Client: The target is a bacterial DUF4440 domain-containing protein: MTRSEDERAIDAVVHAFFQAFGNKGGVRPDLDALRALFLAEGVIIKTCGEPPTIYDLRSFIEPREKLLTSGELVDFSEEEVSARTDLFGNIAQRFCVYRKSGLLSGQRFEARGTKSIQLVKTPAGWKISAVAWDDEREGLSVPPAQDVPRRSL

The starting minibinder is: GDDDEERTVRAIVTDSDGKKREVDIRAKLDDDADDDDELAAVIQYAKTYAFPFKGKVKKDKNGIYHVSVVDF

A model of the two together, with the target as the first chain:
Amino acid sequence: MTRSEDERAIDAVVHAFFQAFGNKGGVRPDLDALRALFLAEGVIIKTCGEPPTIYDLRSFIEPREKLLTSGELVDFSEEEVSARTDLFGNIAQRFCVYRKSGLLSGQRFEARGTKSIQLVKTPAGWKISAVAWDDEREGLSVPPAQDVPRRSL
Amino acid sequence: GDDDEERTVRAIVTDSDGKKREVDIRAKLDDDADDDDELAAVIQYAKTYAFPFKGKVKKDKNGIYHVSVVDF
């Protein structure tokens, strides 16, 4: 299967998004890189078993940069495990399973979740307009990885 | 029925925004339950967030457990 130029560009944006959080090996996280990936008006929405919290880039970045640079959360990384991308013209959506791991105050952890990512193509390239996510918890498991999309309601 | 006892275990959950939320965890604990039993109840509660994770779950001098979550 040959992926289009647009699909490759979207992959690169999403890859850069996940790489921005990493601080393995004492590497400083590059959360300012998220600003180039998002529309200026982009929104970030946490659910994670709670009523949604809605962020702009500044309100999302500042507390997480503090956590990743204070020594509290180290050896941290996030990565995409599997994804489906639906694309039509200048709009796209990506639904992905992701994995995160690190040491939080000296305790090793690993977790998985899903991120729903809305993108639009601008004159400056593909940009994220919205991200929402939820994480695995008791009673909620990520869908199985697969090469082709499978949807259930 | 009513053969189980419930005890309230107090916790403070700190999210990745640094916001703190007090939680009263109702747990089925026997009258002779100790701190290890209370800690297990807090850990079970923490699974309702991003799991499996935690730094140190610490009991402070006032008997309150502190839990941190990584929610991004």

Consultant: Every structure and outcome here is computed, so treat each as a plausible estimate rather than a measurement.

Client: The first mutant changes the binder with Asp17Asn, Tyr49Gly, Ala50Gly and Phe72Ile. What do the original residues do?

Consultant: Binder Asp17 forms salt bridges with target Lys46 and Arg64, Tyr49 hydrogen-bonds to target Glu50, and Ala50 makes little contact. The binder's terminal Phe72 sits in a target pocket of Phe21, Phe60, Arg64, Leu67, Leu68, Leu73 and Phe76. The mutant ranks lower than the parent, meaning the best design so far, and has no reliable pose. Several contacts are at stake, so no single swap takes the blame.

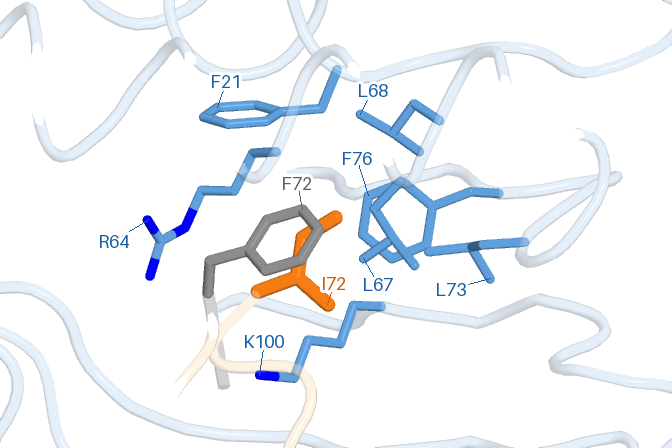
Phe72Ile by target Phe21, Leu68 and Phe76, with the old side chain gray, the new one orange and target residues blue. Throughout, dashed lines are the polar contacts of just the one model drawn; the text follows the consensus of the predictions, so the two can differ.

Client: What about Thr48Asn, Pro52Lys, Phe53Leu and Ser68Lys?

Consultant: Pro52, in the binder's helix, rests against target Ala111, while the others graze the target. The calculation disfavors this set and cannot place it confidently. Those light contacts don't explain why.

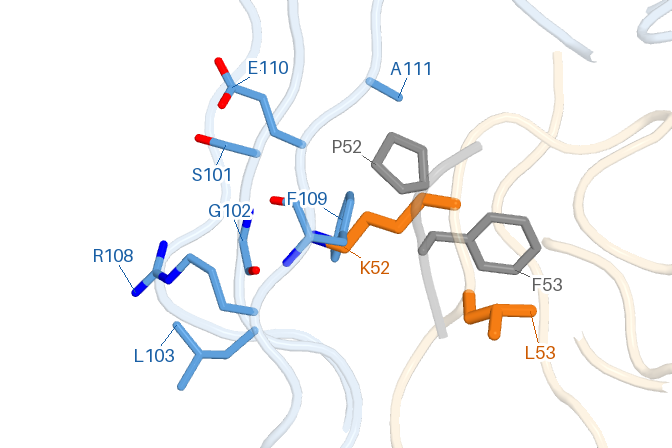
Pro52Lys and Phe53Leu, overlaid on the parent's pose, near target Phe109 and Ala111.

Client: And Asp15Ala with Lys47Gln?

Consultant: Binder Asp15 pairs with target Lys46, and Lys47 brushes target Arg137 and Glu138. The rank is about the same, so the parent stays. Binder positions 15 and 17 both lose their salt bridges, suggesting those are dispensable.

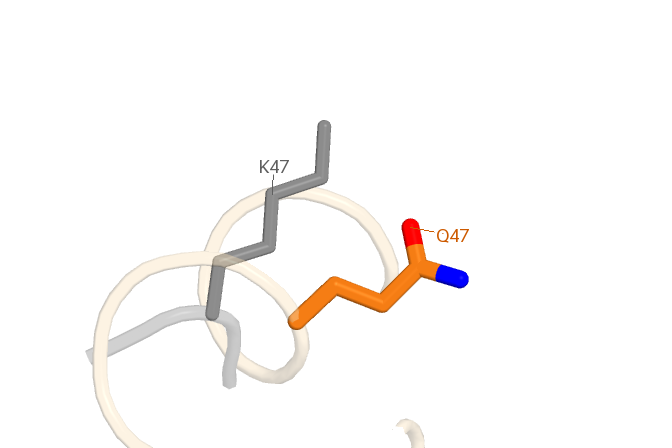
Lys47Gln, with no target residue close enough to draw.

Client: How does Asp17Leu fare alone?

Consultant: Besides its salt bridges, this loop aspartate lies against target Tyr55 and hydrogen-bonds to it. Leucine is predicted to weaken binding, leaving the pose uncertain. A greasy side chain probably suits this polar spot poorly.

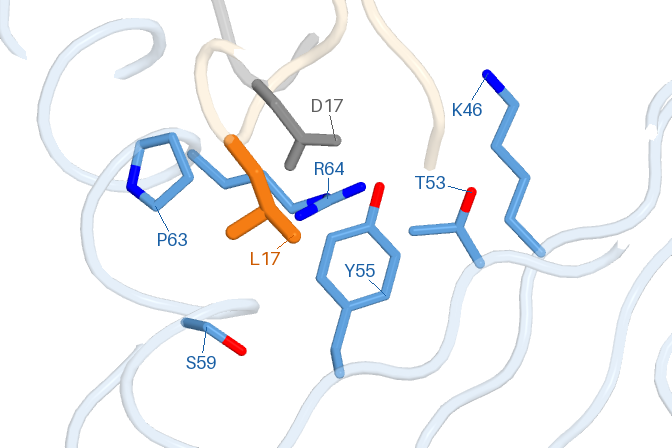
Asp17Leu beside target Lys46, Tyr55 and Arg64.

Client: What of Lys47Arg, Tyr49Trp, Gly55Leu and Asp71Met?

Consultant: Binder Asp71 is the best connected of these, bridging target Lys46 and Arg64. This mutant is inferior by the score and lacks a dependable pose. Removing an acid between two positive charges may contribute, though that swap isn't isolated.

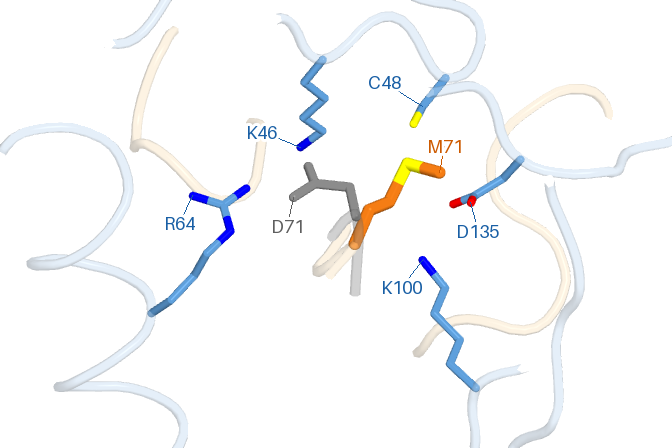
Asp71Met near target Lys46 and Arg64.

Client: Does Phe53Val matter by itself?

Consultant: Binder Phe53 only skims target Phe109. The ranking hardly moves, and the parent remains. Valine makes no lasting contact, so the ring seems to add little.

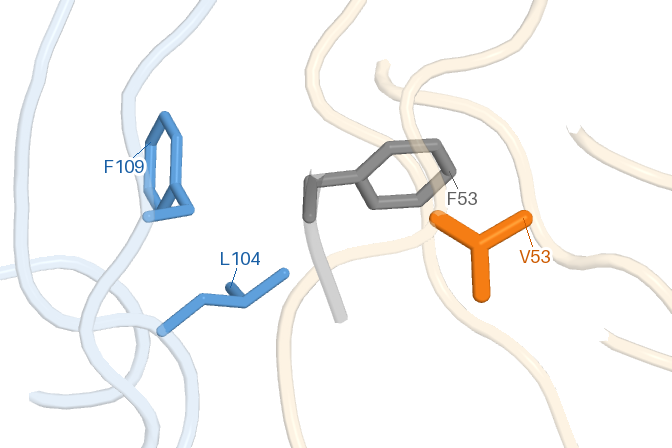
Phe53Val near target Leu104 and Phe109.

Client: Suppose Phe53Val comes with Gly55Val, Ser68Val and Phe72Ile.

Consultant: Binder Gly55 and Ser68 graze target Leu104, while Phe72 fills the pocket. The combination is expected to hurt, and no clear pose emerges. Since Phe53Val is neutral alone, suspicion falls on the added swaps.

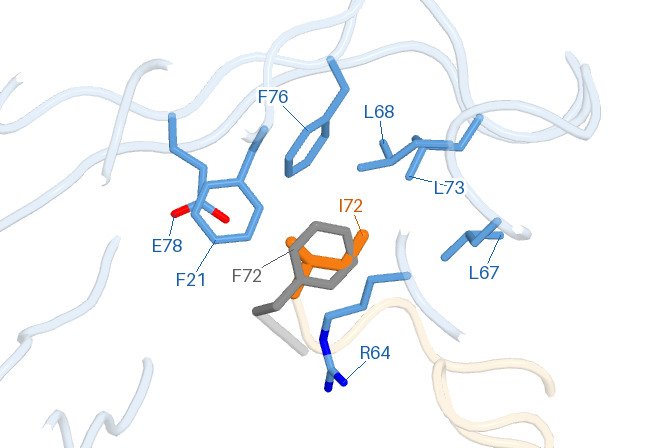
Phe72Ile among target Phe21, Leu68 and Phe76.

Client: And Lys54Gly?

Consultant: This binder loop lysine lightly touches target Leu104, Gln107 and Phe109. The mutant ranks higher and becomes the parent. Glycine adds no contacts to explain that; perhaps it lets the loop turn more easily.

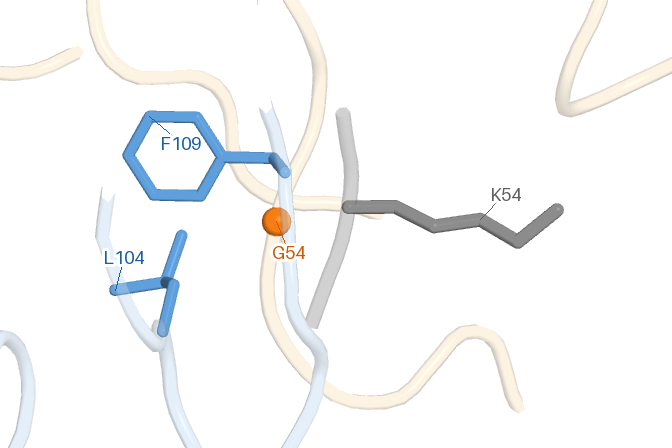
Lys54Gly beside target Leu104 and Phe109.

Client: How about Asp17Pro, Phe51Tyr, Phe53Ser and Phe72Val?

Consultant: Binder Asp17 holds the polar patch and Phe72 the pocket, while the other two make glancing contact. This one is strongly disfavored, with no trustworthy pose. Proline removes the acid and valine may underfill the pocket, plausibly disturbing both sites.

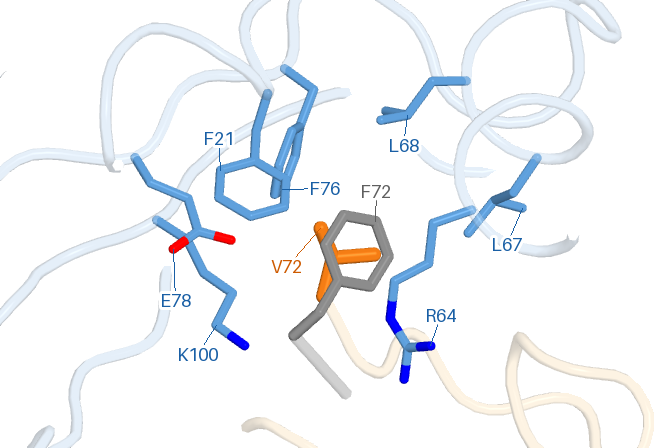
Phe72Val among target Phe21, Leu68 and Phe76.

Client: What does Phe51Arg do?

Consultant: Binder Phe51 just reaches target Cys48 and Asp135. The result is roughly a tie, so the swap isn't kept. Arginine packs against target Cys48 and hydrogen-bonds to its backbone, but the cost of shedding water may offset that.

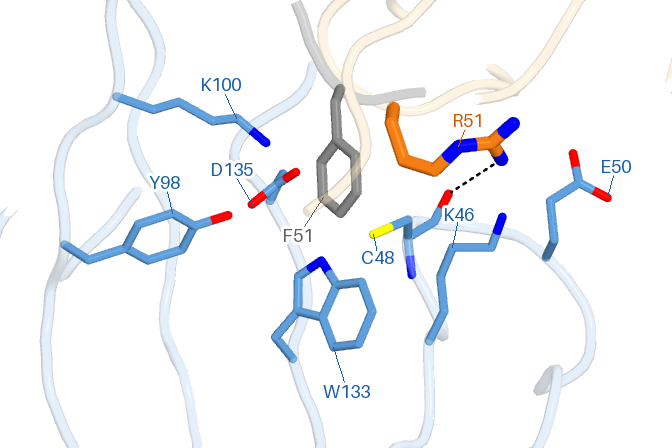
Phe51Arg near target Cys48 and Asp135.

Client: Next come Ser16Thr, Val42Asp, Phe51Lys and Lys56Ser.

Consultant: Binder Ser16 leans on target Arg64, Val42 has no stable contact, and Phe51 and Lys56 touch only lightly. The calculation favors this mutant, making it the parent. The pose shifts: binder Ser56 settles against target Leu104 and Gln107, Pro52 meets target Arg137, and Phe53 gains a backbone hydrogen bond to target Lys100. The smaller serine may permit a closer approach, but the credit belongs to the set.

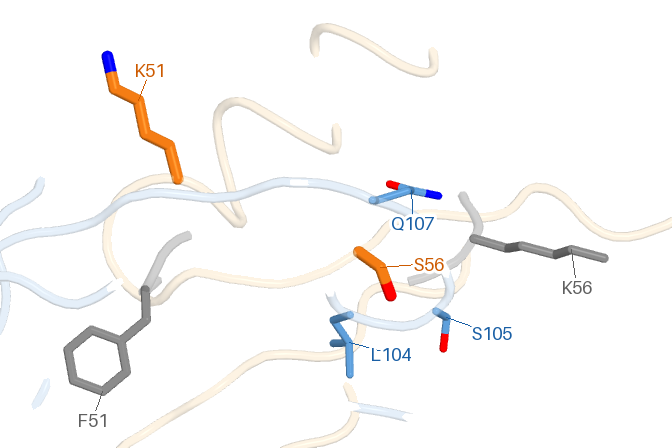
Lys56Ser and Phe51Lys, with the old binder overlaid on the new pose and target Leu104, Ser105 and Gln107 drawn.

Client: What about Thr16Ile, Val70Met, Asp71Gln and Phe72Arg?

Consultant: Binder Thr16 contacts target Arg64. In the binder's tail, Val70 nestles against target Leu73, Phe76 and Phe109, followed by the bridging acid and the pocket ring. The mutant ranks far lower and cannot be placed reliably. Putting charge in a hydrophobic pocket while removing the acid is a likely cause.

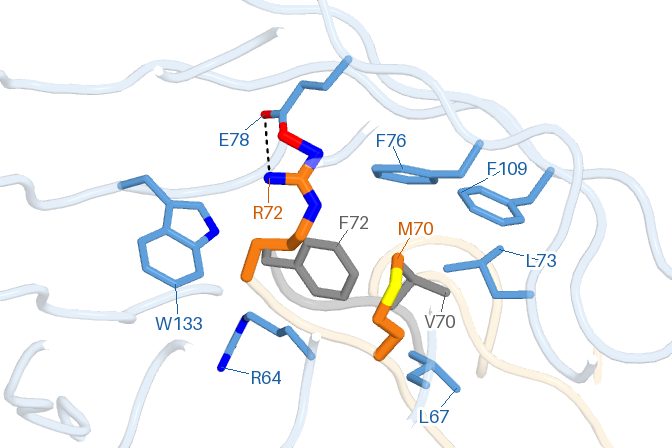
Phe72Arg and Val70Met near target Leu73, Phe76 and Phe109.

Client: And Thr16Ser, Ile43Val, Pro52Lys and Phe72Ile?

Consultant: Binder Thr16 and Pro52 touch target Arg64 and Arg137 respectively; binder Ile43 has no steady partner, and Phe72 occupies the pocket. These swaps are predicted to weaken binding. Isoleucine stays in the pocket but misses target Phe60, and binder Phe53 loses its contacts with target Cys48 and Lys100. Either loss could matter.

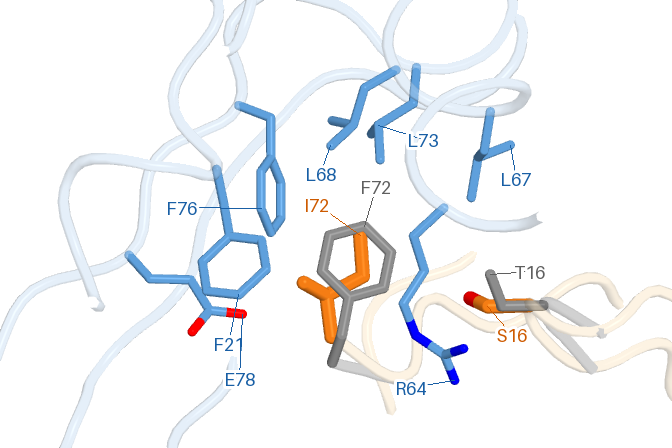
Phe72Ile and Thr16Ser with target Phe21, Arg64 and Phe76.

Client: What if Pro52Lys is paired with Phe53Arg?

Consultant: Binder Pro52 lies against target Arg137, and Phe53 against target Cys48 and Asp135. The pair is superior by the score and is carried forward. Binder Lys52 forms a salt bridge with target Glu136, and Arg53 with target Glu138. Positive charge appears to suit this acidic loop, although Pro52Lys also occurs in two losing mutants.

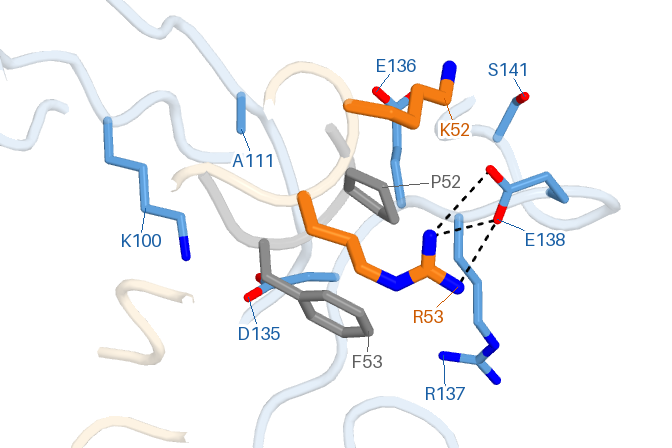
Phe53Arg and Pro52Lys by target Glu136, Arg137 and Glu138.

Client: How do Arg10Lys, Asp30Pro, Leu39Glu and Phe72Met fare?

Consultant: Of these binder residues, only Phe72, in the pocket, steadily touches the target. The set is expected to help and gives the new parent. Methionine packs against target Phe21, Arg64, Leu68 and Phe76, and binder Val70 gains target Leu67. Methionine also misses target Phe60, so that contact seems optional. Its flexible chain may fit better, though the other swaps could act through the binder's fold.

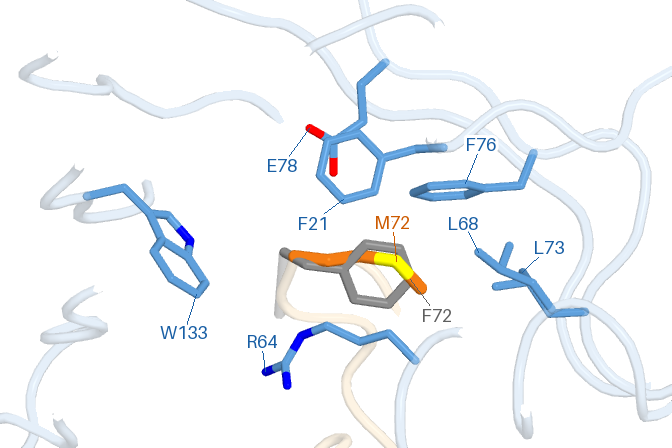
Phe72Met among target Phe21, Leu68 and Phe76.

Client: Consider Lys52Gln, Val70Gln, Asp71Val and Met72Glu.

Consultant: Binder Lys52 rests on target Arg137, while the tail supplies two hydrophobic contacts flanking an acid. Predicted binding is much weaker, with no settled pose. The swaps invert the tail's pattern, probably mismatching both the pocket and the positive patch.

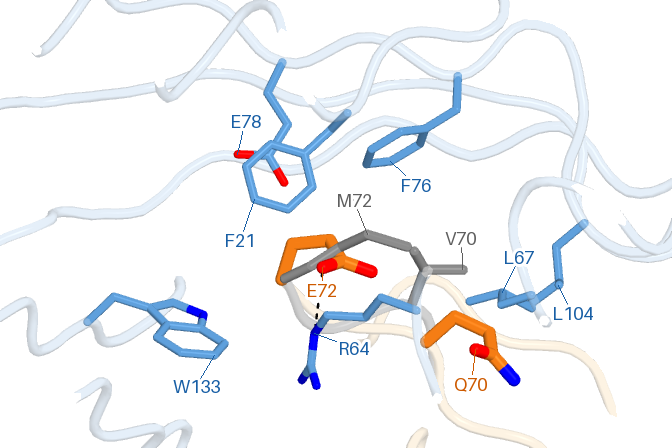
Met72Glu and Val70Gln near target Phe21, Arg64 and Phe76.

Client: And Arg53Gln, Ser56Val, Lys58Arg and Met72Ile?

Consultant: Binder Arg53 pairs with target Glu138, Ser56 touches target Leu104 and Gln107, binder Lys58 has no stable partner, and Met72 holds the pocket. The mutant ranks lower. Isoleucine still packs there, but the salt bridge to target Glu138 goes, and binder Asp71 loses its bridge to target Arg64 and nears the like-charged target Asp135. Poorer charge pairing may be responsible.

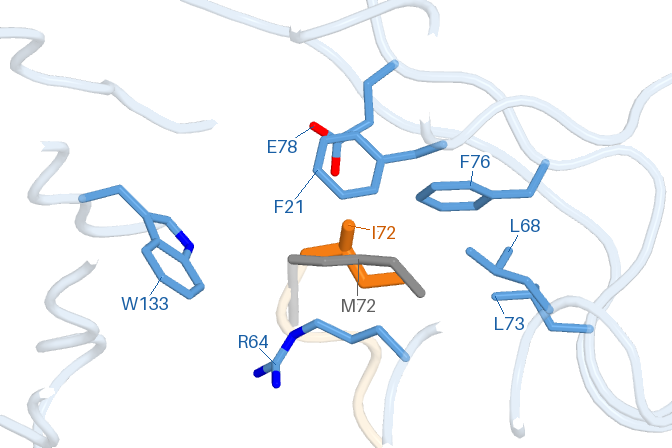
Met72Ile among target Phe21, Phe76 and Glu78.

Client: What about Thr16Tyr with Gly55Asn?

Consultant: Binder Thr16 sits against target Arg64, and Gly55 grazes target Leu104 and Phe109. The pair is far inferior by the score, with its pose unresolved. Both swaps add bulk, so crowding is plausible.

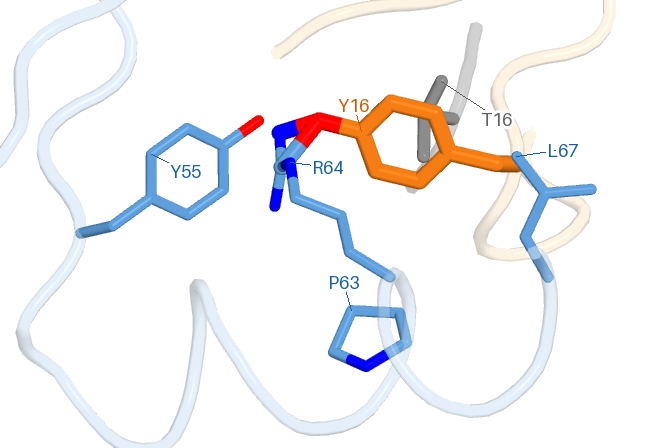
Thr16Tyr near target Tyr55, Pro63 and Arg64.

Client: Which design is best overall?

Consultant: The parent carrying Arg10Lys, Ser16Thr, Asp30Pro, Leu39Glu, Val42Asp, Phe51Lys, Pro52Lys, Phe53Arg, Lys54Gly, Lys56Ser and Phe72Met ranks far above the start, with a confidently predicted interface: GDDDEERTVKAIVTDTDGKKREVDIRAKLPDDADDDDEEAADIQYAKTYAKKRGGSVKKDKNGIYHVSVVDM

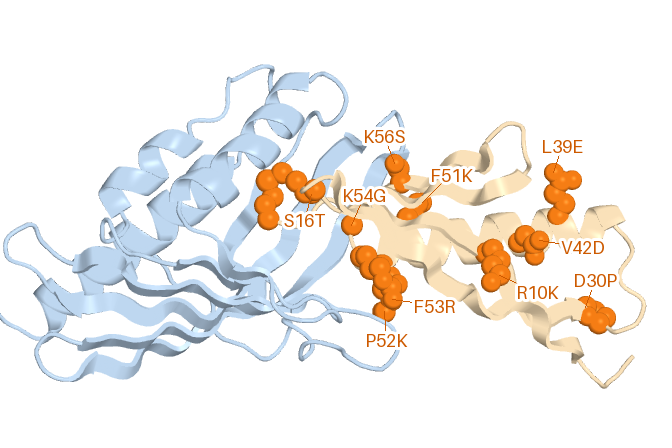
The final complex, with the target pale blue, the binder pale orange and side chains that differ from the start as orange spheres.

Client: So what does this target want from a binder?

Consultant: The predictions favor a tail with an acid between two hydrophobic residues. Binder Val70 covers target Leu67, Leu73, Phe76 and Phe109; binder Asp71 pairs with target Lys46 and Arg64; and methionine or phenylalanine at binder position 72 fills the pocket around target Phe21. They also favor binder Asp17 beside target Tyr55, small residues at binder positions 16 and 54 to 56, and positive charges at 52 and 53 facing the target's acidic loop.

They disfavor leucine at binder position 17. Mutants with charged or beta-branched residues at 72, no acid at 71, or added bulk at 55 also rank lower, as do those with large side chains at 16, though these warnings all come from combined swaps.